# Editing a minibinder against NhaX

The starting design is a 76-residue minibinder modelled against the stress response protein NhaX from Acidithrix, possibly a single domain of it. All structures and changes in binding described here are computed, and none comes from experiment.

Target sequence: MIPTIMVAIDQDDASKAALLWAIELASILSAKVVGVHACGLLNQDSNGSITPTKGHMDSIRERFGSEWAKPLSDSGLDYELVLRDGNPVSVLLMLESEVGADLIVVGSRGHSVIGGLIDSTSHHVSEAARCPVVIVHPPL

Starting design: SPPFEIVLKADSNGKNIEVEINYNGHKGKMIGKFDEDKDKYVIEKFEAESEEVRLLLLEYLEELSEQKRERRRRRQ

Here is the predicted structure of the unmutated complex.
């Protein structure tokens, strides 16, 4: 039984394909979807205080509001949407435990590493996750 | 707890929502239920530790209400 499917959400084609794939599977299984976006939205000043910029606030509203969440809100599923500051591998592995994920779905190119090599997010999550991981490639 | 996090929980019919936020150590929470007569989410619980958190939650509430209104128009 897979009651909880966690999916990494981002703007690239592979991440978009992963989200749609996860939604389709969740619909078949009547599973809950936890959509996760890891972001670096905060600045740290010379005193160590963390503040967002104005551009980050607008981006939060756009990403967390209408464009990014629409496939989930249209799905007819129970869902959670988590926007969390941090490294995407760390965020996904921490949330795996927090939400009790039974399956993690990631795109093959969630966050690019320098040089366009193997997407380290999907690789590291697949190595360290305690539940099965599905890696979704972008459409041809 | 991370220095920034937003968590939305929504049920399958979109009637009930819960939003929690942690923003630079300031916390906020809102619970809303969609009121079909008013065509928007009505707040059942709202707490905000700072003006920035309060404004962010209110902006998000309006976005969620508009998304729900759009879904209702398509189904009618």
């Amino acid at each position: 039984m897979i009651p909880t499917i966690m999916v990494a959400i981002d703007q690239d084609d592979a991440s978009k394909a992963a989200l749609l794939w996860a939604i389709e599977l969740a619909s078949i299984l009547s599973a809950k979807v936890v959509g996760v976006h890891a972001c670096g939205l905060l600045n740290q000043d010379s005193n160590g205080s963390i503040t967002p910029t104005k551009g980050h606030m607008d981006s939060i509203r756009e990403r967390f509001g209408s464009e990014w969440a629409k496939p989930l809100s249209d799905s007819g599923l129970d869902y959670e949407l988590v926007l969390r500051d941090g490294n995407p591998v760390s965020v996904l592995l921490m949330l795996e435990s927090e939400v009790g994920a039974d399956l993690i779905v990631v795109g093959s190119r969630g966050h690019s590493v320098i040089g366009g090599l193997i997407d380290s997010t999907s690789h590291h999550v697949s190595e360290a996750a305690r539940c099965p991981v599905v890696i979704v490639h972008p459409p041809l | 707890s991370p220095p920034f996090e937003i968590v939305l929980k929504a049920d399958s019919n979109g009637k009930n929502i819960e939003v929690e936020i942690n923003y630079n150590g300031h916390k906020g929470k809102m619970i809303g239920k969609f009121d079909e007569d008013k065509d928007k989410y009505v707040i059942e619980k709202f707490e905000a530790e700072s003006e920035e958190v309060r404004l962010l939650l209110l902006e998000y509430l309006e976005e969620l209400s508009e998304q729900k209104r759009e879904r209702r128009r398509r189904r009618q």

The binder's first strand runs alongside a target strand, with backbone hydrogen bonds from binder F4, I6, L8 and A10 to target D85, L83, L81 and Y79, respectively. The binder's helix lies against the target's helical surface, from M57 to D74. Each round edits the incumbent, the best design so far, and is compared with it.

## Round 1

V to L at position 7 and E to H at position 63 give a predicted loss. On the binder strand, V7 rests against target V82, whereas L7 reaches E80, a charged and probably poorer partner for leucine. Helix position 63 only grazes the target before and after.

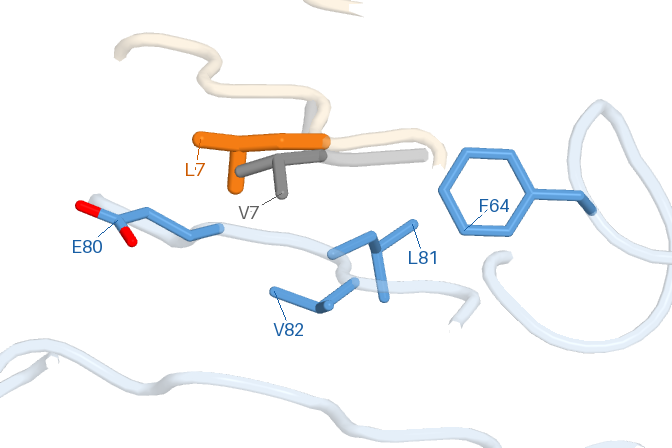
V to L at position 7 near target E80 and V82, with the old side chain gray, the new one orange and target residues blue. Each close-up shows one of several predicted models, with close polar atoms joined by dashes; the text goes by what most predictions agree on, which may be fewer bonds.

## Round 2

With F to W at position 4 and A to Y at position 10, the design is expected to be a much weaker binder. It cannot be placed reliably on the target. F4 sits among hydrophobic target residues L41, L42, I60 and L83, and A10 against Y79; larger rings may crowd either site.

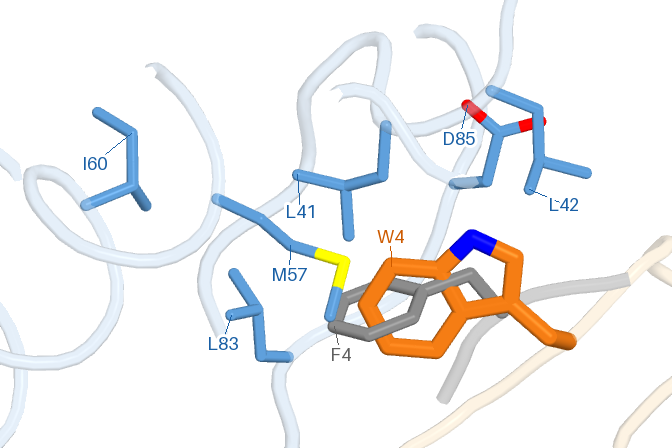
F to W at position 4, with target L41, L42, I60 and L83.

## Round 3

N to S at position 24 and E to R at position 59 bring a large predicted loss, with no dependable binding geometry. Binder loop residue N24 hydrogen-bonds to the backbone of target I50, which serine may not reach. On the helix, arginine could repel nearby target R61.

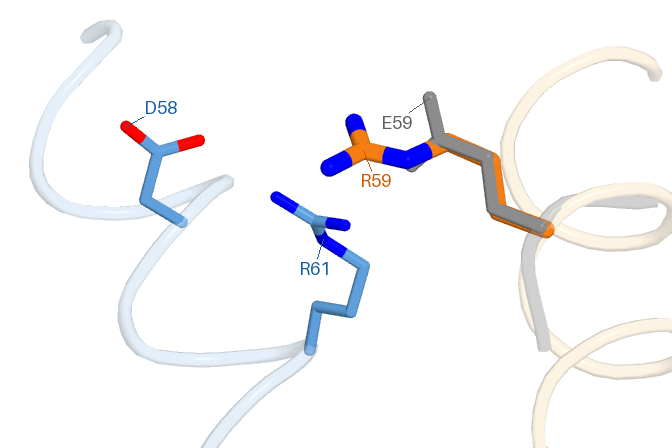
E to R at position 59, overlaid on the earlier pose near target D58 and R61.

## Round 4

For F to L at position 4 and D to M at position 11, the predicted effect is strongly negative. The variant's placement is uncertain. Binder loop residue D11 only brushes target L77 and D78, so losing the well-surrounded ring at position 4 seems the likelier cause.

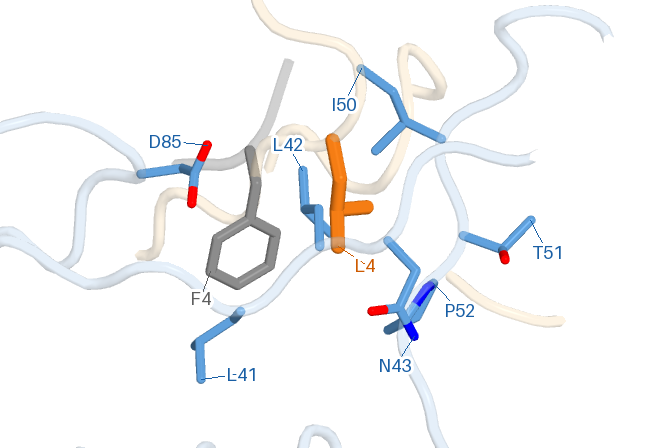
F to L at position 4, overlaid on the earlier pose near target L41, L42 and D85.

## Round 5

After L to Y at position 55 and L to I at position 56, the modelled interaction gets stronger. Position 55 has no lasting target contact either way, while its helix neighbour 56 moves from target M57 to K54. Binder E59 gains a salt bridge to K54, and Y60 meets target R61. Binder F4, I6 and L8 give up packing with target I60, L83 and Y79, respectively, suggesting a small, favorable shift in seating. Both edits enter the incumbent.

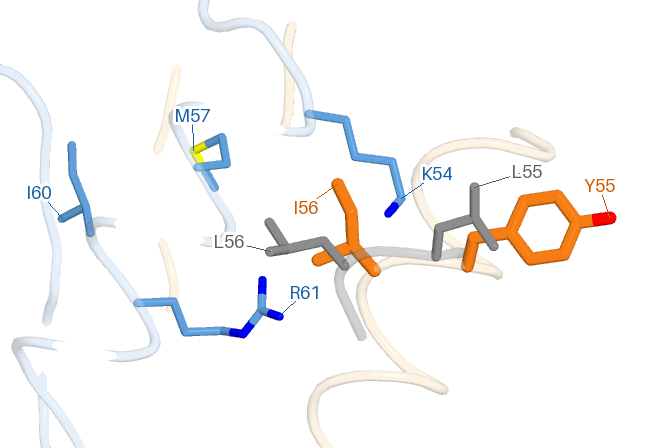
L to Y at position 55 and L to I at position 56, with target K54, M57 and R61.

## Round 6

L to Y at position 8 with D to W at position 11 is expected to make a far weaker binder. No trustworthy pose emerges. Binder L8 nestles against target L81 within the strand pairing, where tyrosine may not fit, though the bulky tryptophan in the loop could also interfere.

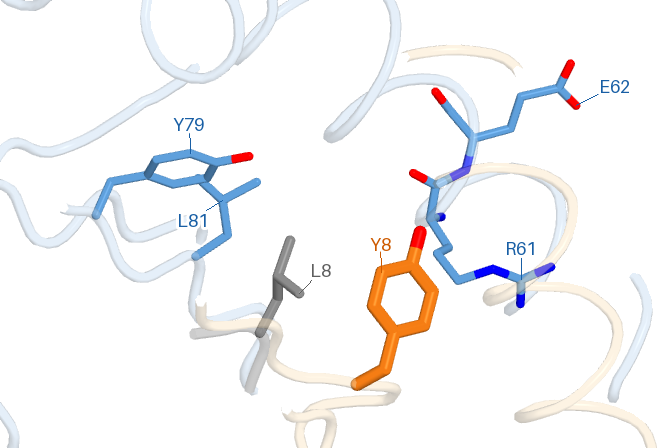
L to Y at position 8, overlaid on the earlier pose near target Y79 and L81.

## Round 7

F to I at position 4 and R to H at position 75 produce a large predicted loss. Binder I4 keeps the backbone bond to target D85 but lacks the ring's contacts with C39, M57 and L83, probably leaving that pocket underfilled. The salt bridge from binder E59 to target K54 also goes, as does position 75's faint contact with D74.

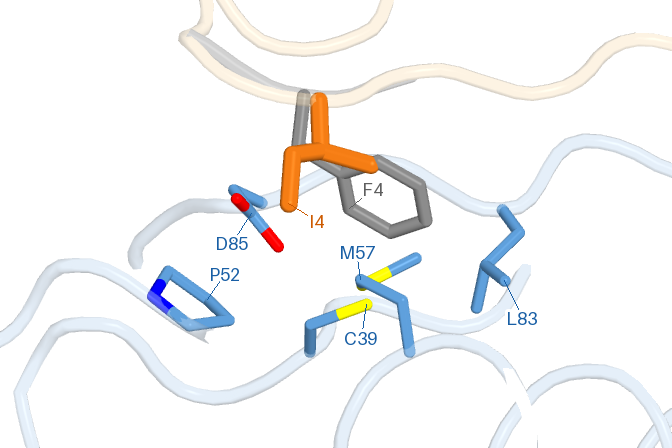
F to I at position 4, with target C39, M57, L83 and D85.

## Round 8

The edits are F to L at position 4 and E to K at position 52, and the modelled interaction gets much weaker. Binder L4 stays bonded to target D85 and touches L41 and M57, but misses C39 and L83. Helix position 52 loses its slight contact with target K54, perhaps through repulsion between lysines.

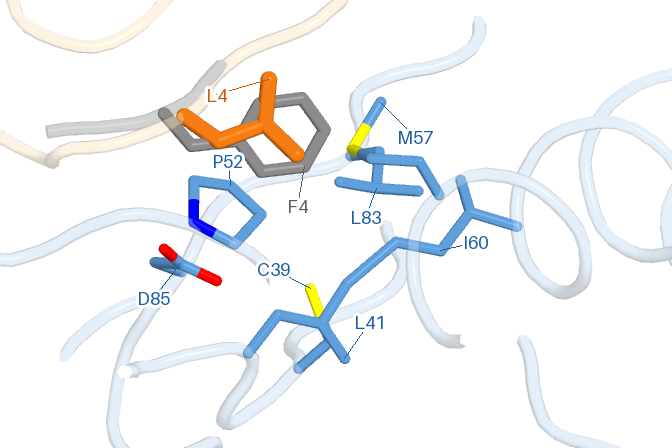
F to L at position 4, with target C39, L41, M57 and L83.

## Round 9

With E to V at position 5 and K to R at position 9, the predicted effect is sharply negative, and the pose becomes unreliable. Valine cannot replace binder E5's salt bridge to target R84, which may outweigh relief from the like charge of E98. Arginine keeps position 9 positive beside target E80 but changes its shape.

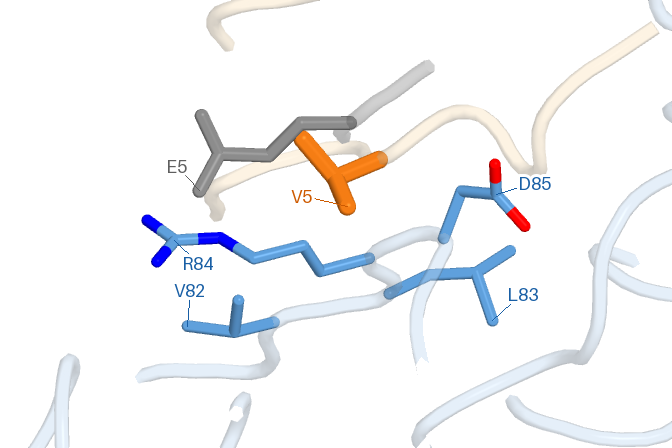
E to V at position 5, overlaid on the earlier pose near target V82 and R84.

## Round 10

K to M at position 9 and A to V at position 10 yield a large predicted loss. The model finds no convincing placement. Methionine removes a positive charge beside target E80, and valine adds bulk against target Y79; this round cannot separate the two.

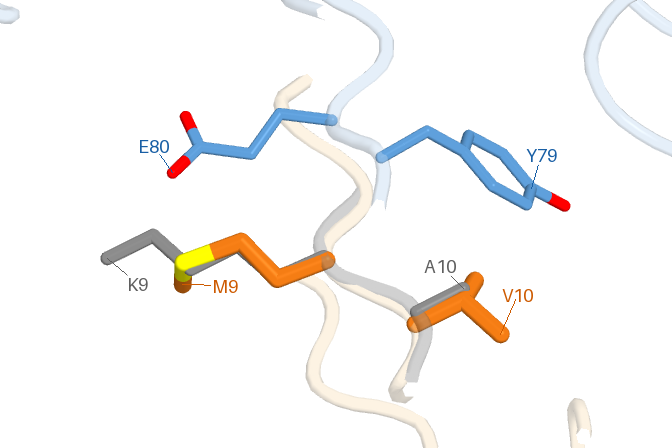
K to M at position 9 and A to V at position 10, overlaid on the earlier pose near target Y79 and E80.

## Round 11

Given F to I at position 4 and L to I at position 8, the design is expected to be a far weaker binder. Its position on the target is unresolved. Isoleucine generally suits strands, but may be the wrong shape for the pocket by target M57 and L83, or for the contact with L81.

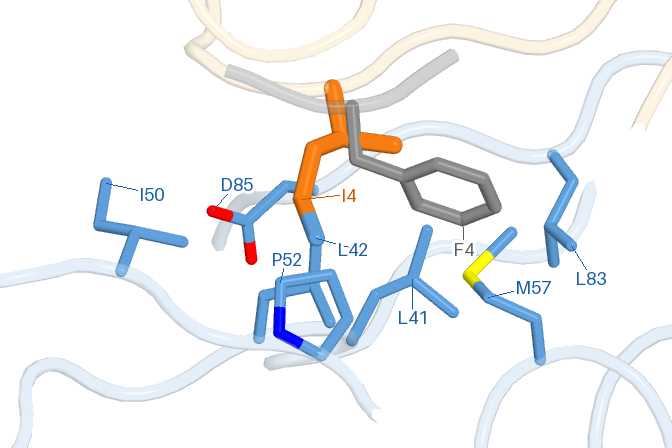
F to I at position 4, with target M57, L83 and D85.

## Round 12

P to L at position 3 and I to M at position 56 give a large predicted gain. Binder loop position 3 still skims target D85 and now also I50, while position 56 stays against K54. These small differences do not explain the gain, although removing proline may let the backbone approach D85 more comfortably. Both edits are carried forward.

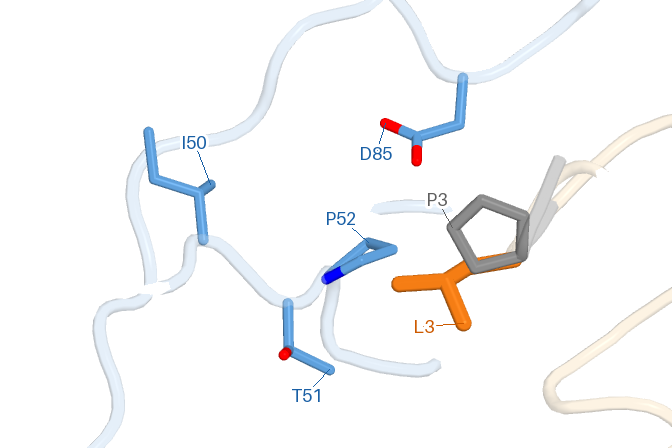
P to L at position 3, with target I50, P52 and D85.

## Round 13

For F to Y at position 4 and A to V at position 10, the predicted effect is positive. Binder Y4 retains ring contacts with target M57 and L83, loses C39, and adds a hydrogen bond involving backbone with D85. V10 holds the same contacts with target Y79 as alanine, while binder S12 leaves L77. Valine's success in this pairing makes methionine the likelier cause of round 10's loss. Both edits join the incumbent.

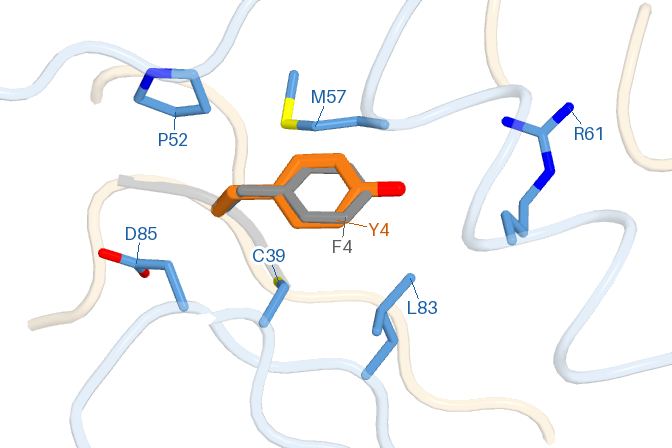
F to Y at position 4, with target M57, L83 and D85.

## Round 14

M to I at position 56 and E to D at position 59 leave the modelled interaction about the same. Binder I56 still lies against target K54, and D59 preserves both the salt bridge to it and the like charge near D58. Tolerance of isoleucine hints that position 3 drove round 12's gain, without proving it. The incumbent stays.

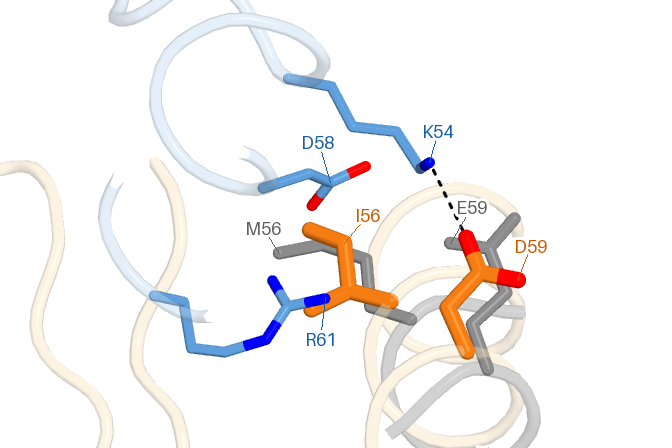
M to I at position 56 and E to D at position 59, with target K54, D58 and R61.

## Round 15

H to K at position 26 and D to E at position 39 have an essentially neutral predicted effect. Both sit on binder strands and make no sustained target contact before or after, which probably explains the indifference. Neither is kept.

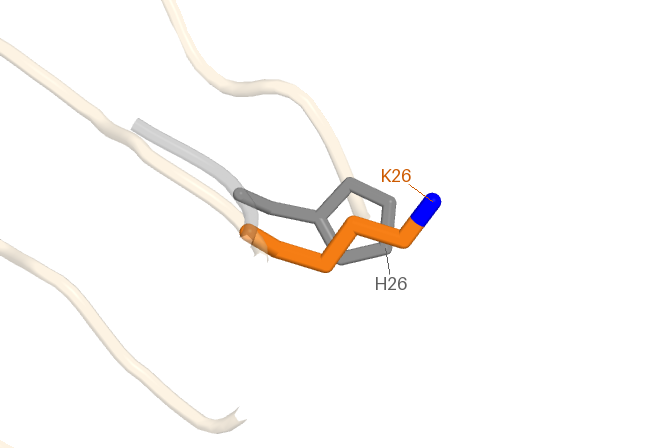
H to K at position 26, with no target residue close enough to draw.

## Round 16

After E to L at position 63 and R to H at position 71, the modelled interaction gets far weaker. Binder L63 touches target R61 but cannot form glutamate's salt bridge. H71 trades contact with target S73 for a hydrogen bond to D74. On the strand, binder Y4 loses target L83, and L3 and Y4 lose some hydrogen bonding to D85, suggesting the disturbance spreads beyond the helix.

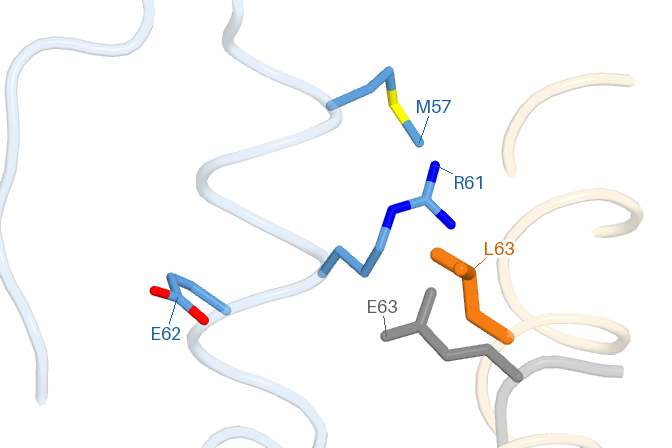
E to L at position 63, with target M57, R61 and E62.

## Round 17

K to S at position 9 and V to M at position 10 bring a large predicted loss, and no credible pose remains. Serine removes the long, positive side chain beside target E80, while methionine may be too long to sit against target Y79.

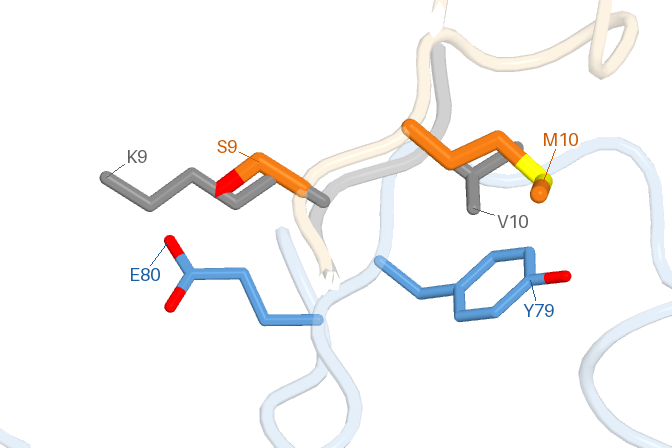
K to S at position 9 and V to M at position 10, overlaid on the earlier pose near target Y79 and E80.

## What the target wants

The best design comes from round 13 and differs from the start by L3, Y4, V10, Y55 and M56. It is expected to be a much stronger binder, and its interface is modelled with confidence.

Final design: SPLYEIVLKVDSNGKNIEVEINYNGHKGKMIGKFDEDKDKYVIEKFEAESEEVRYMLLEYLEELSEQKRERRRRRQ

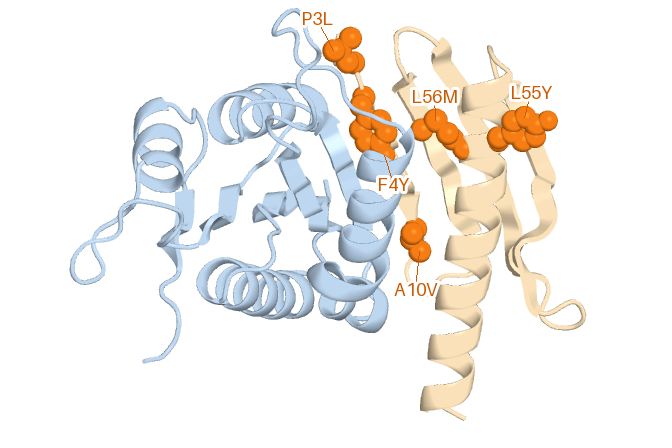
The final complex, with the target pale blue, the binder pale orange and changed side chains as orange spheres.

The predictions favor an intact strand pairing, from binder positions 4, 6, 8 and 10 to target D85, L83, L81 and Y79. Position 4 appears to need phenylalanine or tyrosine against target M57 and L83; every variant with leucine, isoleucine or tryptophan there fares much worse. They also favor keeping binder V7 and L8, alanine or valine at 10, and E5 and K9 opposite target R84 and E80.

On the helix, the favored pattern is a hydrophobic residue at 56 and an acid at 59, both against target K54, with glutamate at 63 facing R61. Edits come in pairs, so these preferences remain inferences. The predictions argue against adding bulky side chains at 8 and 10 or removing the charges that complement the target's own.